Scientist: The target is DNA primase from Actinomycetes.

Target sequence: MDQLGCDECGASLRLMRAGARFCSPNCRLKAHRKARRAHQLPPEMKAQRRFVRFTSRKRPITVTGRSASSTNDQTWSTHADAAASSKGEGIGYVLGAGVGCIDLDHCIRDGKVADWAQAVLDSNPNTYVEVSRSGEGLHIFGRLDEGPGRNFRDGTRAIEVYSVGRFIALTGQRFRSAPLRLAPISVPAL

Starting minibinder: QQQSSSSLSSPEEIEKFARYLFQNNKSELLFILGRAGGNPASFRAAAQAAYARFRAQGRAVRFDDNLRFDPDDDDPNVDPADILRLLRRMR

All structures and binding effects here are computed rather than measured, and may be mistaken.

How does the binder mutation N77→Q affect recognition of the target?

Colleague: Predicted recognition improves. In a binder loop, N77 rests against target R166. Glutamine keeps that contact, meets target F167, and hydrogen-bonds to target S70 and the F167 backbone. Its extra methylene probably brings the amide within reach. Binder P76 also gains contact with target K58. This variant becomes the reference, the design we build on and compare against.

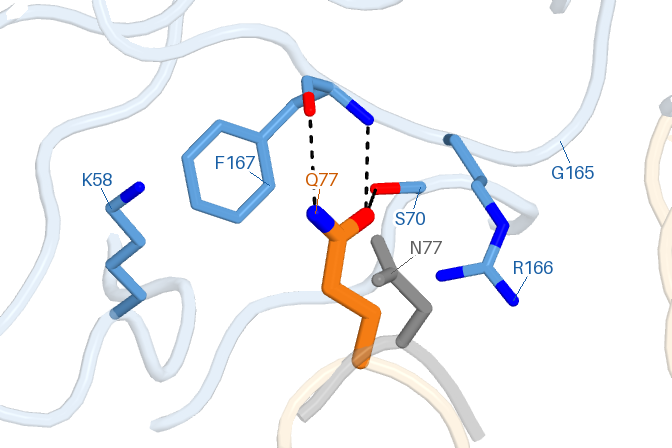
N77→Q near target K58, S70, R166 and F167, with the old side chain gray, the new one orange and target residues blue. The close-ups each come from a single predicted structure, whose polar contacts are dashed; only those that persist from model to model count as bonds in the text.

Scientist: Is the R35→E variant predicted to be the better binder?

Colleague: No, predicted far worse. R35, in the binder's second helix, forms a salt bridge with target E146. Glutamate would put like charges together, a plausible cause, though the variant cannot be placed reliably on the target.

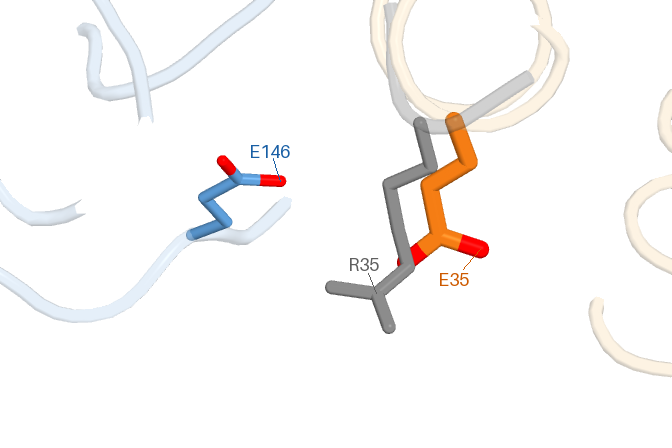
R35→E beside target E146.

Scientist: Does Q77→M make this a weaker binder?

Colleague: Yes, much weaker in the prediction. No dependable bound arrangement emerges, but methionine lacks the amide that bonds to target S70 and F167, which may explain the loss.

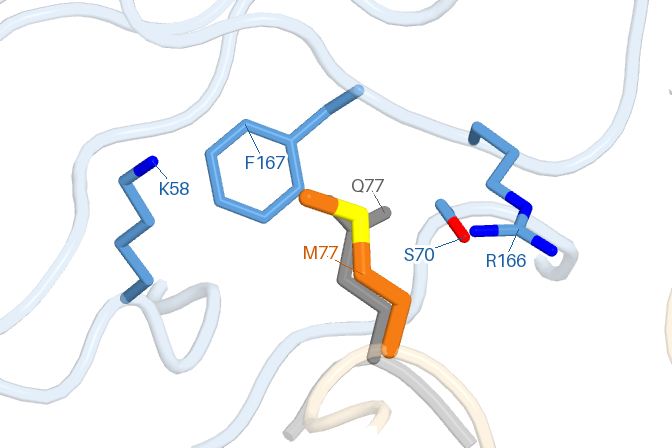
Q77→M with target S70, R166 and F167.

Scientist: What does F31→R do to recognition?

Colleague: Predicted recognition suffers badly. The binder's phenylalanine lies against target E146, G147, P148 and V164. Arginine's contacts are uncertain, but a flexible, charged chain presumably replaces a ring poorly against proline and valine.

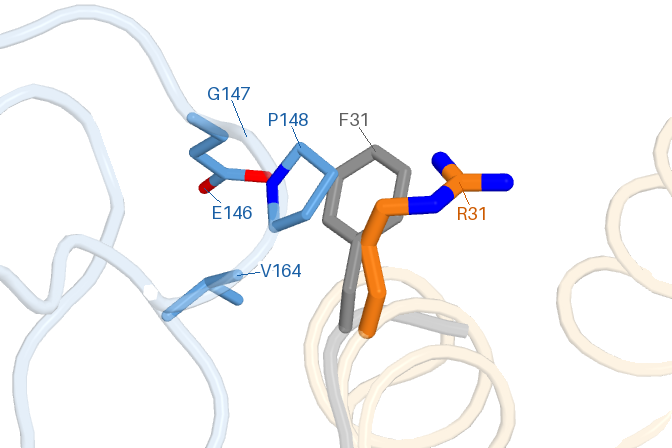
F31→R with target E146, G147, P148 and V164.

Scientist: Is Q77→D predicted to bind better?

Colleague: No, predicted worse, and its placement is unclear. Aspartate is shorter than glutamine and its side chain cannot donate hydrogen bonds, so it may not sustain the links to target S70 and F167.

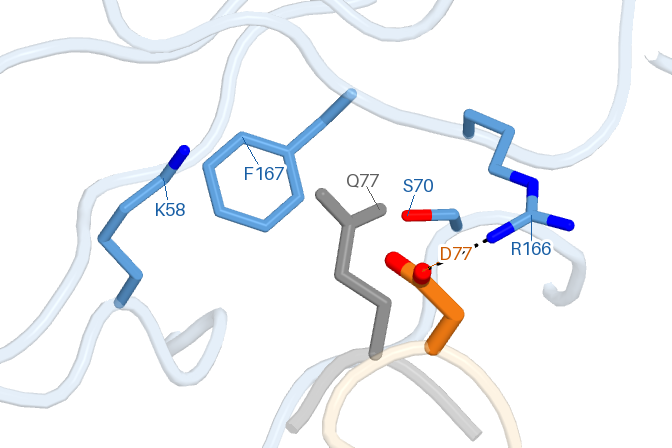
Q77→D near target S70, R166 and F167.

Scientist: Does Q77→F weaken binding?

Colleague: Yes, binding is predicted to weaken. The bound geometry is unresolved, but a phenyl ring cannot reproduce glutamine's hydrogen bonds, and added bulk apparently does not compensate.

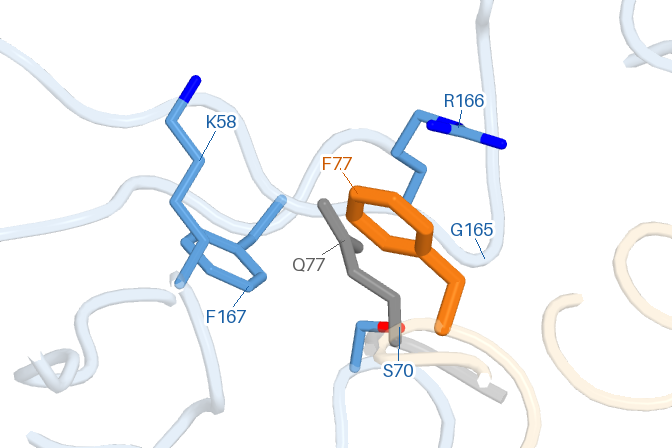
Q77→F among target S70, G165, R166 and F167.

Scientist: Could you help me understand the effect of D75→Q on recognition?

Colleague: Recognition is expected to suffer. Binder loop residue D75 makes a salt bridge with target R166. Neutral glutamine gives up that attraction, a likely cost, although the new complex is too uncertain to confirm it.

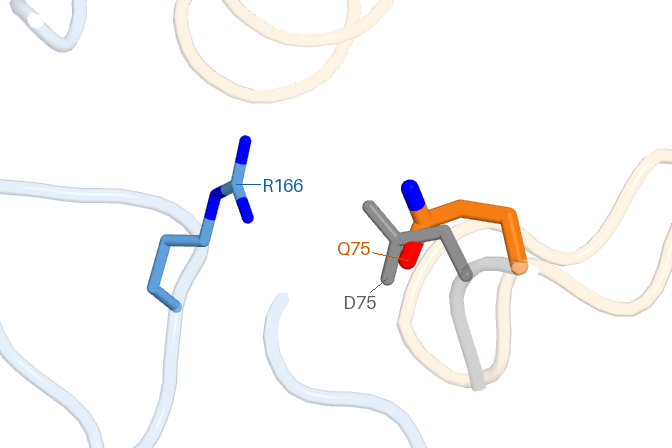
D75→Q beside target R166.

Scientist: Is the G37→R variant the better binder?

Colleague: Yes, predicted better. The binder's loop glycine only grazes target T71 and D73. Arginine reaches target W76 and D73, forming a salt bridge with the latter, which seems to outweigh the nearby positive charge of target R50. Binder D82 also picks up a hydrogen bond to target S69. The reference now carries N77→Q + G37→R.

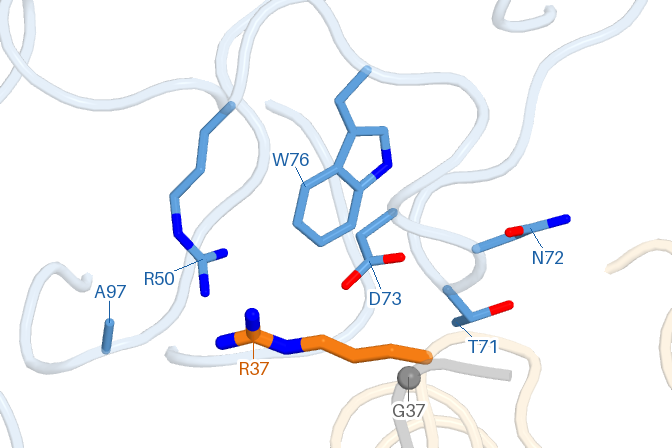
G37→R with target R50, T71, D73 and W76.

Scientist: Does L30→N make the binder weaker?

Colleague: Yes, predicted weaker. L30, in the binder's second helix, leans on target R166. Asparagine instead hydrogen-bonds to the backbone of target G165, while the backbone bond between binder G38 and target T71 disappears. The new bond apparently does not repay those losses.

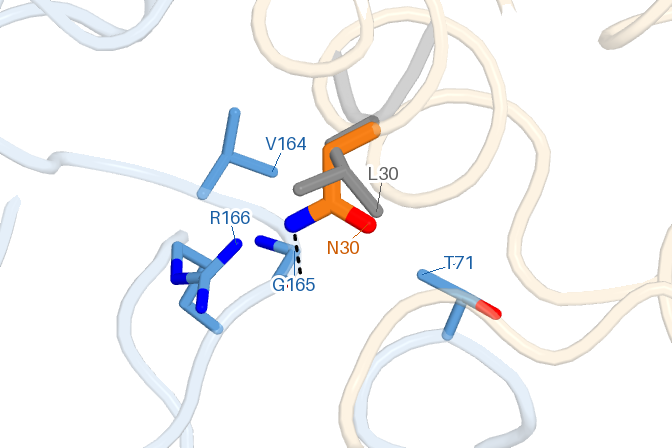
L30→N near target T71, V164, G165 and R166.

Scientist: How does recognition respond to F31→W?

Colleague: It suffers greatly in the prediction, with no trustworthy placement. Tryptophan is still aromatic, but may be too large for the spot phenylalanine occupies against target G147, P148 and V164.

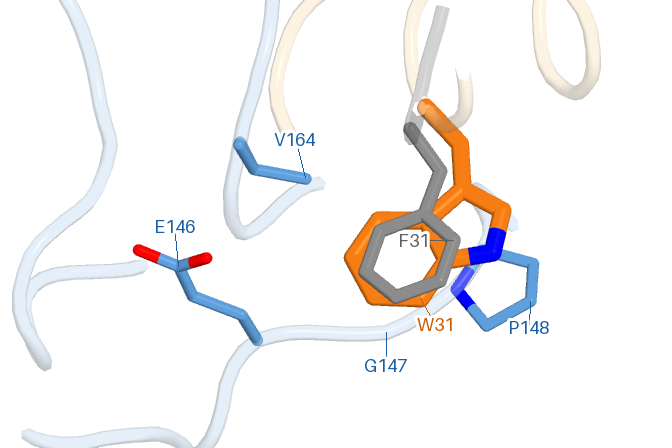
F31→W with target E146, G147, P148 and V164.

Scientist: Is L30→S predicted to give a better binder?

Colleague: No, predicted worse. Where leucine rests against target R166, serine only brushes it and target T71, V164 and G165. Together with the asparagine result, this suggests the position needs a substantial nonpolar side chain.

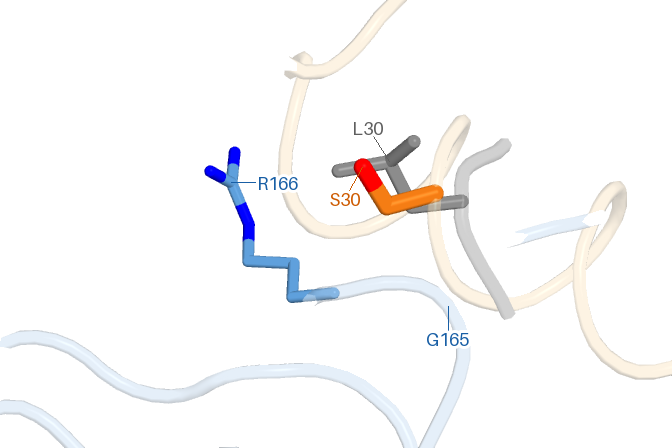
L30→S beside target G165 and R166.

Scientist: Does Q77→W weaken the binder?

Colleague: Yes, predicted binding is far weaker. Tryptophan still lies against target R166 and F167, but the hydrogen bonds to target S70 and the F167 backbone are gone. Surface contact alone seems insufficient here.

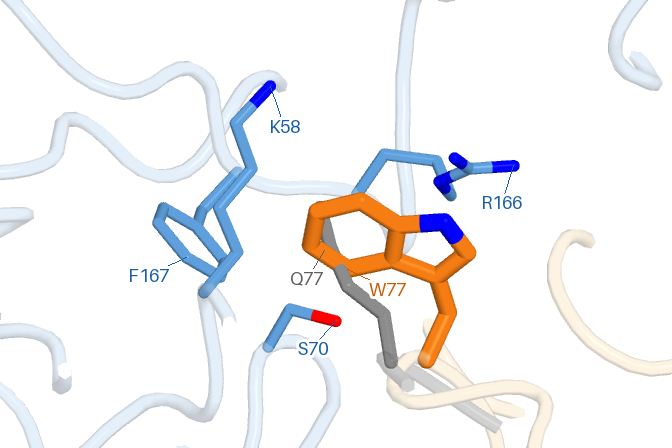
Q77→W with target S70, R166 and F167.

Scientist: What does Q77→D do to recognition now that the binder carries R37?

Colleague: Predicted recognition suffers again. Aspartate forms a salt bridge with target R166 but loses the bonds to target S70 and F167, and binder P76 loses contact with target K58. Glutamine's reach and hydrogen bonding appear to matter more than complementary charge.

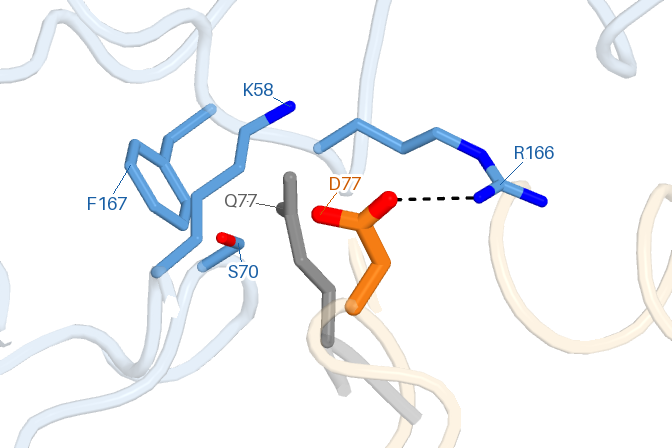
Q77→D with target K58, S70, R166 and F167.

Scientist: Is the S27→N variant predicted to be the better binder?

Colleague: Yes, predicted better. S27, in the binder's second helix, touches target G149 and hydrogen-bonds to its backbone. Asparagine preserves this and adds hydrogen bonds to target N151 and R166, plausibly because its amide reaches further and can serve several partners. Binder L30 gains contact with target G165, though binder G38 loses its backbone bond to target T71. N27 joins the reference.

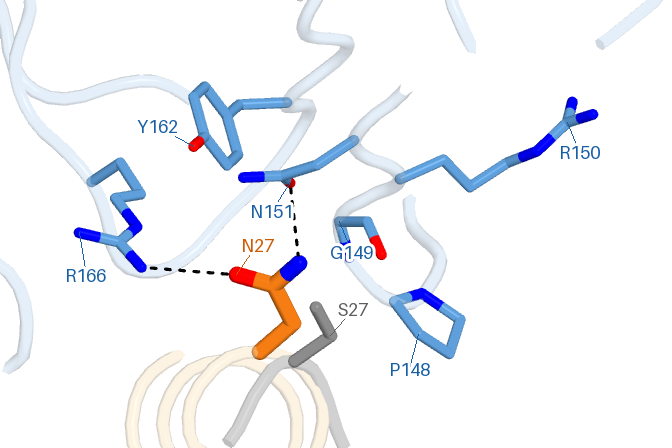
S27→N near target G149, N151 and R166.

Scientist: Does E28→Y make this a weaker binder?

Colleague: No, a stronger one by prediction, and it becomes the reference. In the binder's second helix, both residues sit against target P148. An aromatic ring may suit proline better than a carboxylate does, but the contacts do not clearly explain the gain. Binder G38 recovers its bond to target T71, while binder N27, L30 and R35 lose, respectively, the hydrogen bond to target R166 and packing against target G165 and E146. Binder K26 also comes near the like-charged target R166.

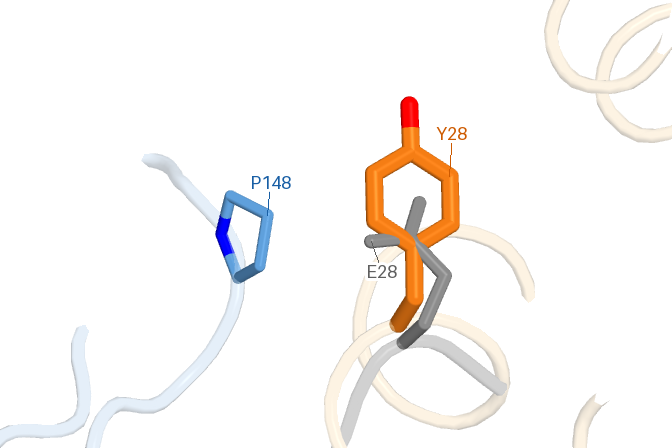
E28→Y beside target P148.

Scientist: Which design is best overall?

Colleague: The one carrying S27→N + E28→Y + G37→R + N77→Q. It is predicted to bind far better than the start, with a confidently modelled interface.

Final sequence: QQQSSSSLSSPEEIEKFARYLFQNNKNYLLFILGRARGNPASFRAAAQAAYARFRAQGRAVRFDDNLRFDPDDDDPQVDPADILRLLRRMR

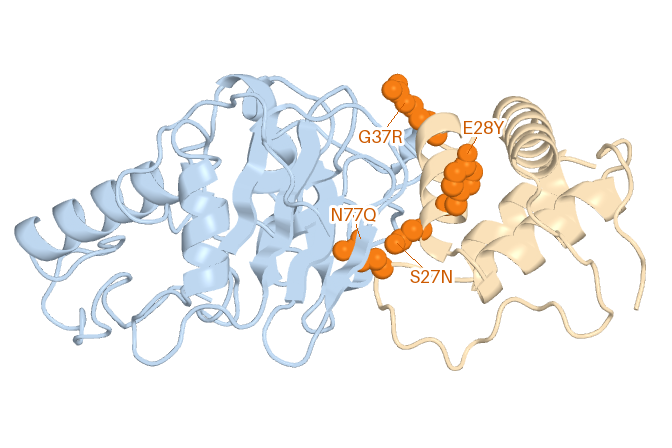
The final complex, with the target pale blue, the binder pale orange and side chains that differ from the start as orange spheres.

Scientist: What does this target want from a binder?

Colleague: The predictions favor a binder helix that combines close nonpolar fit with well-placed polar groups: asparagine at 27 for target G149 and N151, tyrosine at 28 and phenylalanine at 31 around target P148, leucine at 30 against target R166, and arginine at 35 opposite target E146.

In the binder's loops, they favor arginine at 37 by target D73, aspartate at 75 for target R166, and glutamine at 77 bonding to the backbone of target F167. The salt bridge to target D73 and hydrogen bond to target S70 do not appear in the final model, so those details are less certain.

They disfavor reversing the binder's charge at 35, neutralising it at 75, small polar residues at 30, and arginine or tryptophan at 31. At 77, avoid trading glutamine for a shorter or hydrophobic side chain, even one offering a salt bridge or a large ring.